# Mutations in a minibinder against a PucR family regulator

The target is a PucR family transcriptional regulator from Micrococcaceae.

Target sequence: MSDLIDFTQGGASTAENWRERVLDGVGRRLDQMVASQEVTDFSGEAGRATVNAMADAVLRANRINDRLGAFYTTDRVRKVLGDVSRQAVSERVKNHRLLRVKTADGVVLFPAFQFINGAVAPGLQHLLSVLLGTGVDGWTVTYWLTARLAQLGESTALEVLASGDSDRIAELGKLAATDAAGWHAAA

Starting binder sequence: MSPEEFKREFEEIVEEFREYLRLSYKRIQAFTEDAGSTEEERRFFDYLFERMGRLLERYRRFLASQ

This is the structural model for those sequences.
Amino acid sequence: MSDLIDFTQGGASTAENWRERVLDGVGRRLDQMVASQEVTDFSGEAGRATVNAMADAVLRANRINDRLGAFYTTDRVRKVLGDVSRQAVSERVKNHRLLRVKTADGVVLFPAFQFINGAVAPGLQHLLSVLLGTGVDGWTVTYWLTARLAQLGESTALEVLASGDSDRIAELGKLAATDAAGWHAAA
Amino acid sequence: MSPEEFKREFEEIVEEFREYLRLSYKRIQAFTEDAGSTEEERRFFDYLFERMGRLLERYRRFLASQ
């Protein structure tokens, strides 16, 4: 797992250079903390906990904002899905199985919230097929999934899915179908 | 407002979301001590989110009136 912050299409050498600079700086700071006795526990357990905490901090630093969270590059999505090919990712996008957005300068990115345990979350897959099937842009679907909606009691669609409440999830599916029908009419 | 007008307004807002993401991603790529979202970026995002919400609700009302 070499790419702690690679959210770009800029290539491996840029990400690798960034990683090397970060690791070198962290190393220098850790040396200082050991010398000052701010860090005194050198057990393997403490080391693993430290690495995990640092990885979490990097993820937070790479969040676009609190509502949307992180976005993955195509290469990161390939790894998340089990080292699938670029073609496999593209095919899933074409078949409305993955939510994709773009930057204004054409960079392809994927909201991280759609992935659970190496796959697109099952309840979300259905919503994506319905909403993306209308032909609307991925940003419209990203909005729909993350906005607090009065129709959902001021919850987001993602919160409803996470709740596991079958009645609320059924109502969410009905809302998706209704909105998709309207979006389809505008196409 | 017609479906065509709603489509145009959706596309305008989408293009601004794409610009927001370009700016935010560029900042993250550059790596700085303040790598999180800036207050200006947060306000821009909140504005776009509110615009999209209002547009979708207007369109829902238009469709209900047909």

All structures and effects described here are computed predictions, and real binding may differ.

## Step 1: E57R + R60H

E57R + R60H is predicted to impair binding severely relative to the starting design, which remains the baseline. On the binder's second helix, E57 hydrogen bonds to target Q151, and R60 forms a salt bridge with target D179. The variant cannot be placed reliably on the target, so its contacts are unknown. Disruption of those polar pairings is a plausible cause, but neither mutation can be singled out.

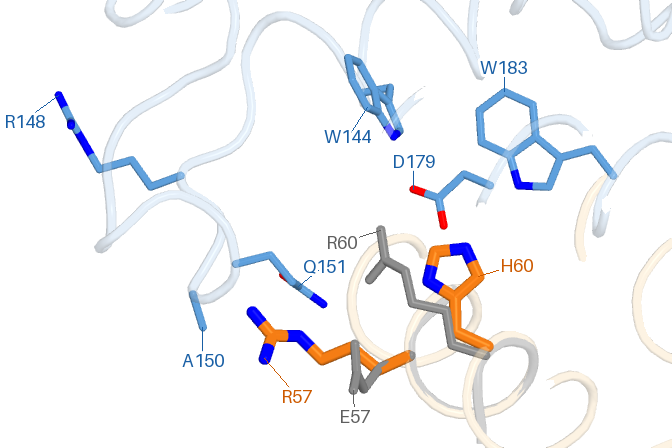
E57R + R60H overlaid on the earlier pose near target Q151 and D179, with old side chains gray, new ones orange and target residues blue. Each close-up shows one of several predicted models, with close polar atoms joined by dashes; only those that persist from model to model count as bonds in the text.

## Step 2: L56M

The predicted effect of L56M is positive, and the variant becomes the baseline. At this second-helix position, leucine and methionine both rest against target Y143 and W183. Since the partners are unchanged, the gain may come from fit: an unbranched, flexible methionine can adapt to aromatic rings, which also interact favorably with sulfur.

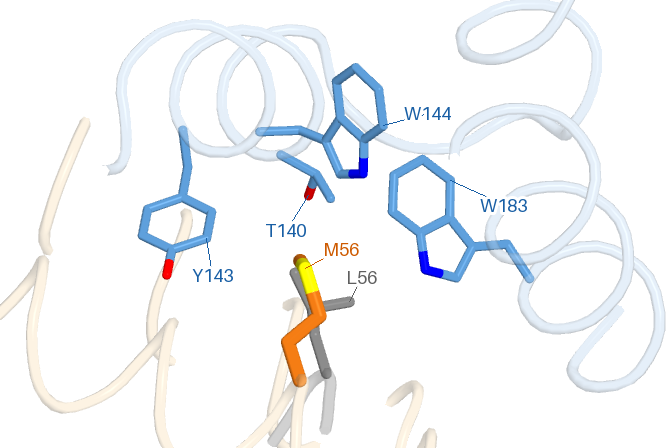
L56M beside target Y143, W144 and W183.

## Step 3: T32G + F45L

T32G + F45L is predicted to improve binding greatly, and both mutations join the baseline. Binder loop position 32 has no stable target contact before or after. On the second helix, L45 keeps the phenylalanine's contacts with target R67 and L68 but gives up N65.

The binder also shifts. Its Y20 and L21 leave target I64, and Y20 loses a hydrogen bond to target N65. In exchange, binder D46 forms a salt bridge with target R67, while binder F17 and F49 reach target Y143 and L68, respectively. A smaller side chain, a more flexible loop or both may permit this seating.

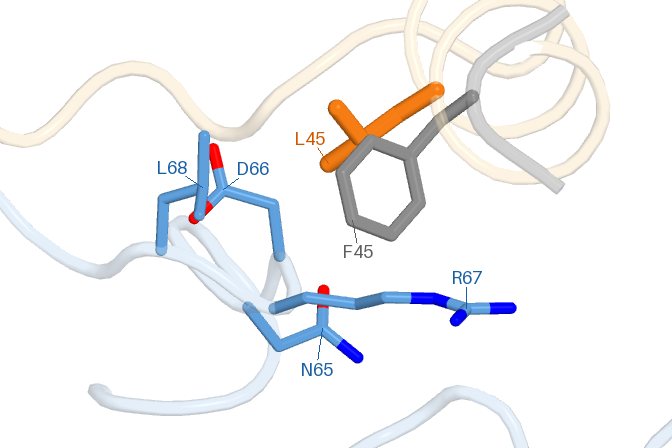
F45L beside target N65, R67 and L68.

## Step 4: L21Q + F49H

For L21Q + F49H the predicted effect is strongly negative, so the baseline stands. On the binder's first helix, L21 lies against target F71, T103, L109 and W139; glutamine keeps these neighbors and adds V101 and K102. On the second helix, F49 meets target R67, L68, Y143, T146 and A147; histidine loses L68 and hydrogen bonds to T146. Both mutations bring polar groups into largely nonpolar surroundings, where the cost of shedding water may outweigh new contacts.

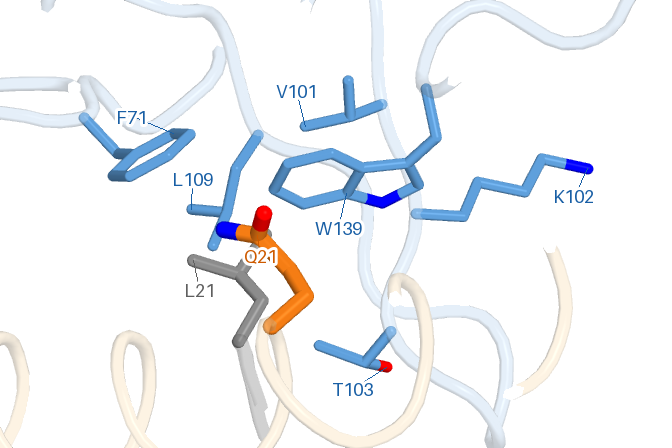
L21Q among target F71, T103, L109 and W139.

## Step 5: F49M

F49M leaves predicted binding about the same and is not adopted. Methionine retains target R67, Y143, T146 and A147 but loses L68. Target Y143 also loses its contact with binder F17 and its hydrogen bond to the backbone of binder G53. The tolerance suggests that a sizable nonpolar side chain can serve at position 49 without being aromatic.

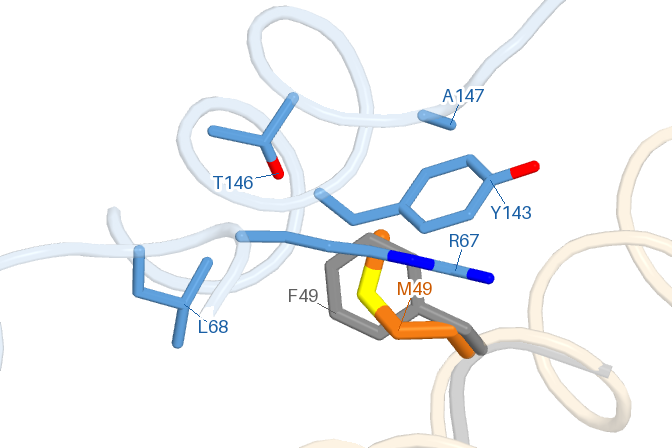
F49M near target R67, L68, Y143 and T146.

## Step 6: R18E

R18E is predicted to impair binding, and the baseline keeps arginine. From the first helix, binder R18 contacts target K102, T103 and A104 and forms a salt bridge with target D137. Glutamate preserves a backbone-to-backbone hydrogen bond with A104, but loses K102 and sets a negative charge near D137. Replacing attraction with repulsion is the likely cost.

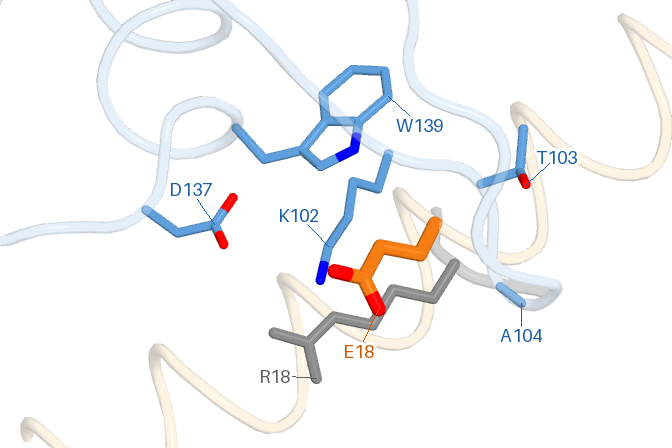
R18E beside target K102, A104 and D137.

## Step 7: R22E

The predicted effect of R22E is neutral, leaving the baseline unchanged. Either residue at this first-helix position touches target A104 and D105, although glutamate brings a like charge close to D105. Unlike R18, binder R22 has no salt bridge to lose, which may explain why the same charge reversal is tolerated here.

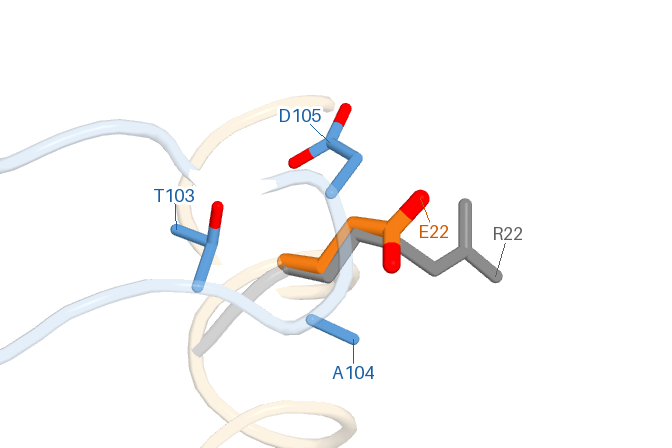
R22E beside target T103, A104 and D105.

## Step 8: G36V + F49R

G36V + F49R has a strongly negative predicted effect and is set aside. Binder loop position 36 makes no lasting target contact in either form. Binder R49 stays against target Y143 and hydrogen bonds to T146, including its backbone, but loses target R67, L68 and A147. A positive charge may suit this nonpolar patch near R67 poorly, though valine could also restrict the loop.

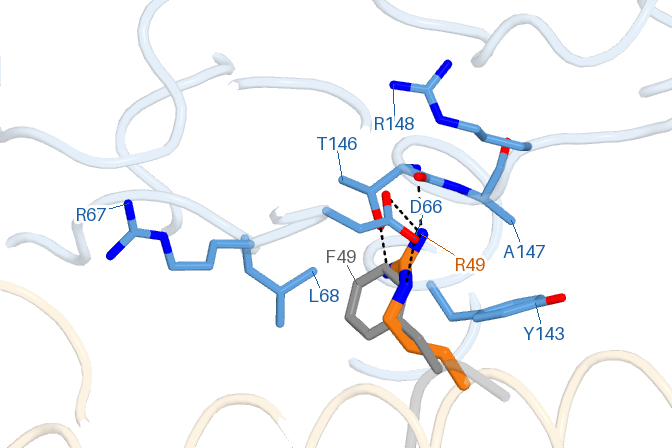
F49R near target R67, L68, Y143 and T146.

## Step 9: F49R + G53R

F49R + G53R is predicted to impair binding greatly, and neither mutation is kept. Binder R49 only grazes target L68 and Y143. One helical turn along, R53 merely brushes target Y143, to which the glycine backbone hydrogen bonds in the baseline. The binder shifts, and its L45 loses target R67. Bulky, charged side chains probably hinder the helix's close approach, although their separate costs are unresolved.

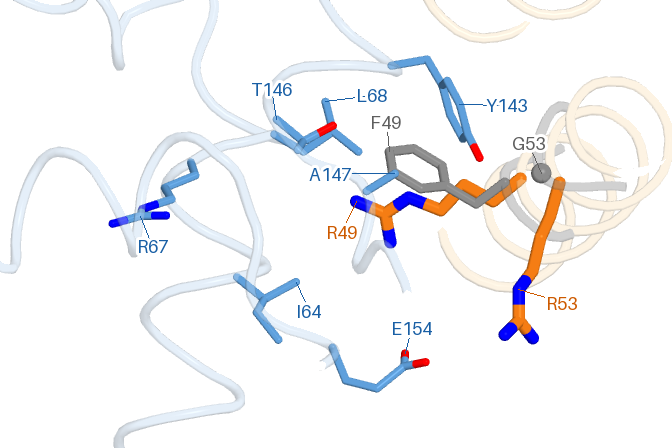
F49R + G53R near target R67, L68 and Y143.

## Step 10: P3V + S24V

P3V + S24V is predicted to improve binding, and the pair enters the baseline. Both lie on the binder's first helix. V3 touches target A186 as proline does, while V24 lightly meets target F71, where serine has no consistent contact. Binder E19, Y20 and L21 gain target A104, W139 and V101, respectively, and binder R22 loses A104. The helix may settle more favorably, but the credit belongs to the pair.

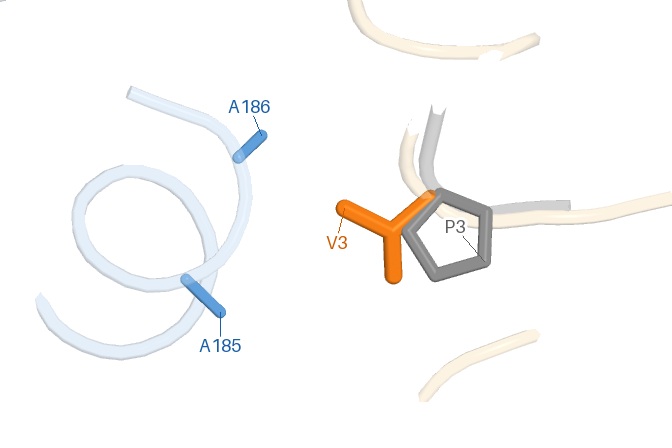
P3V near target A185 and A186, with the old binder overlaid on the new pose.

## Step 11: V3P + L21G

With V3P + L21G, predicted binding is essentially unchanged, and the baseline is retained. The restored proline loses target A186, which binder Y59 now reaches. Glycine reduces the broad contacts of binder L21 to faint ones with target T103, L109 and W139. The contacts do not explain why so large a loss is tolerated. Unless the mutations offset each other, neither V3 nor L21 appears indispensable.

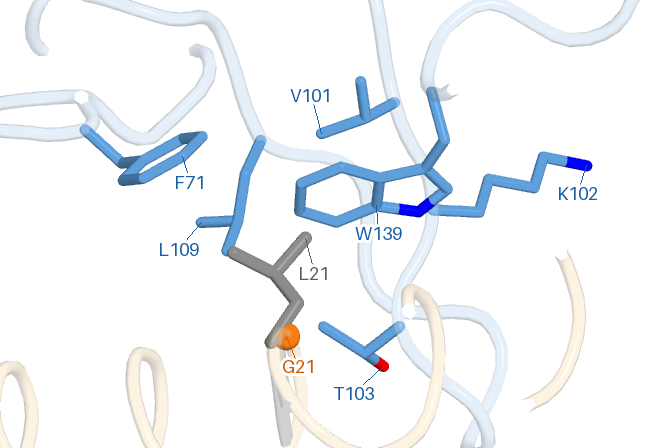
L21G among target F71, T103, L109 and W139.

## Step 12: F17P + E19Q

The predicted effect of F17P + E19Q is negative, so both are dropped. Binder P17 still touches target W139, while Q19 has a weaker contact with target A104 than glutamate does. Nearby, binder V14 loses target W139 and binder R18 loses target K102. Proline lacks the backbone NH needed for helical hydrogen bonding and may distort the first helix, though its effect is not isolated.

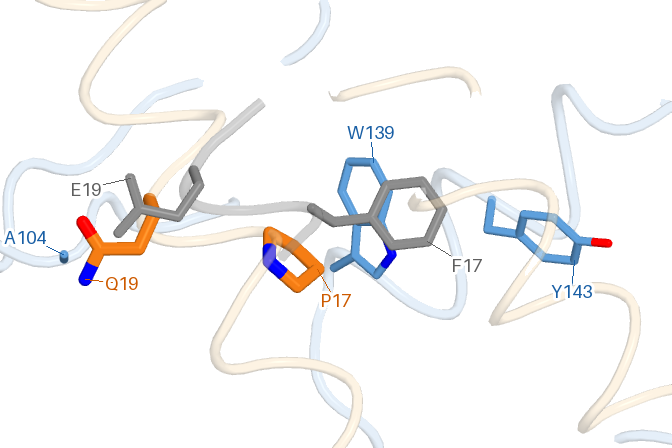
F17P + E19Q beside target A104, W139 and Y143.

## Step 13: L21F + L63A

L21F + L63A is predicted to impair binding substantially, and the baseline holds. Binder F21 keeps target F71, V101, T103 and W139 but loses K102 and L109. Near the end of the second helix, A63 gives up the leucine's contact with target G182. The rigid ring may fit poorly, the lost contact may matter, or both may contribute.

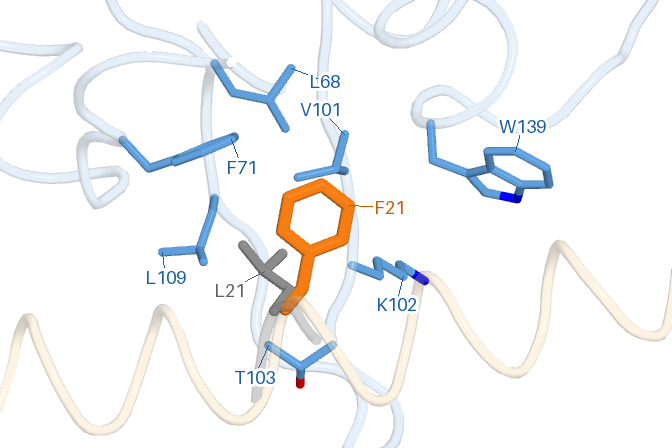
L21F among target F71, V101, L109 and W139.

## Step 14: R18P + Y59K

R18P + Y59K has a negative predicted effect and is not carried forward. Binder P18 keeps the backbone hydrogen bond with target A104 and touches W139, but loses K102 and the salt bridge to D137. On the second helix, Y59 rests on target G182 and hydrogen bonds to its backbone, whereas lysine finds no regular partner. Either set of losses could account for the decline, as could helix strain from proline.

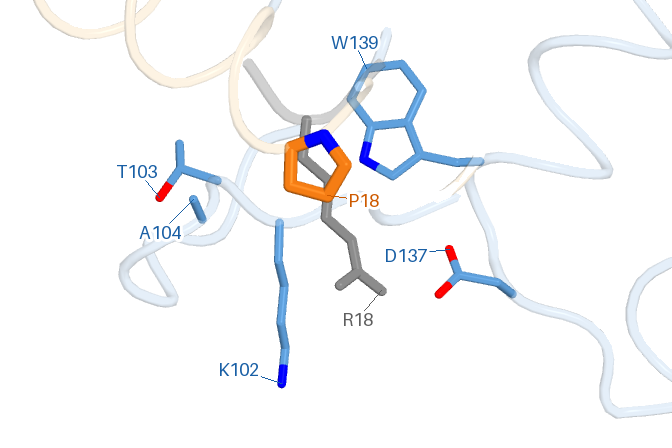
R18P beside target A104, D137 and W139.

## Step 15: E19Q + G36Q

E19Q + G36Q makes no appreciable difference to predicted binding, and the baseline stays. Binder Q19 maintains contact with target A104. In the loop, G36 skims target N62 and R63, and glutamine similarly skims N62 and N65. Both positions seem to accept glutamine, which points toward F17P as the likelier cause of the decline in step 12.

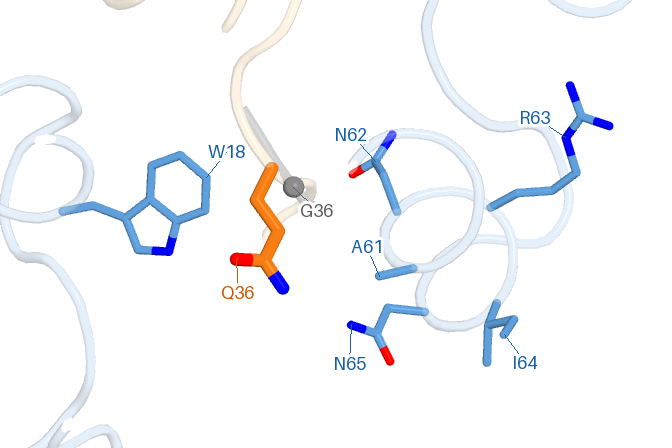
G36Q near target N62, R63 and N65.

## The best design and what the target favors

The best design carries P3V + S24V + T32G + F45L + L56M. It is predicted to bind far better than the start, with a confidently modelled interface.

Final binder sequence: MSVEEFKREFEEIVEEFREYLRLVYKRIQAFGEDAGSTEEERRFLDYLFERMGRLMERYRRFLASQ

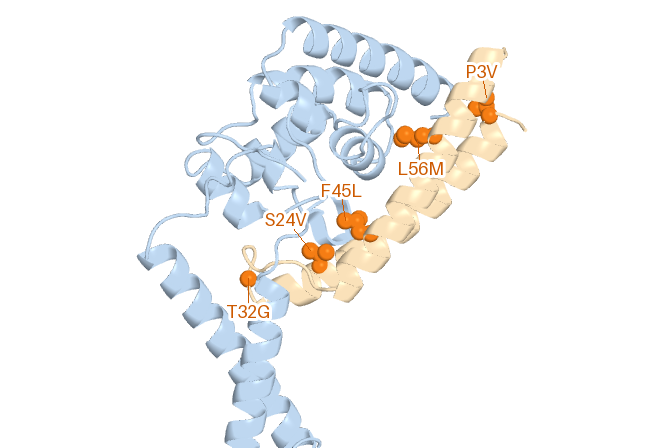
The final complex, with the target pale blue, the binder pale orange and side chains that differ from the start as orange spheres.

The predictions favor two helices presenting a nonpolar face to the target. On the binder's second helix, position 49 suits phenylalanine or methionine against target Y143, T146 and A147, and position 56 prefers methionine to leucine against target Y143 and W183. On the first helix, binder F17 and L21 cover target W139, although position 21 can shrink to glycine alongside V3P. Binder G32 with L45, and V3 with V24, are favored as pairs.

Among polar contacts, the clearest predicted preference is for arginine at binder position 18, opposite target D137. Binder E57, Y59 and R60, which meet target Q151, G182 and D179, also seem worth preserving, on evidence from combined mutations. Salt bridges from binder E33 and D34 to target R76, and from binder D46 to target R67, appear in the final model but are not tested directly.

The predictions disfavor a negative charge at binder position 18. Variants with histidine or arginine at 49, arginine at 53, glutamine or phenylalanine at 21, alanine at 63, or proline at 17 or 18 also fare worse, always alongside another mutation. Binder positions 19 and 22 appear more open to polar substitution.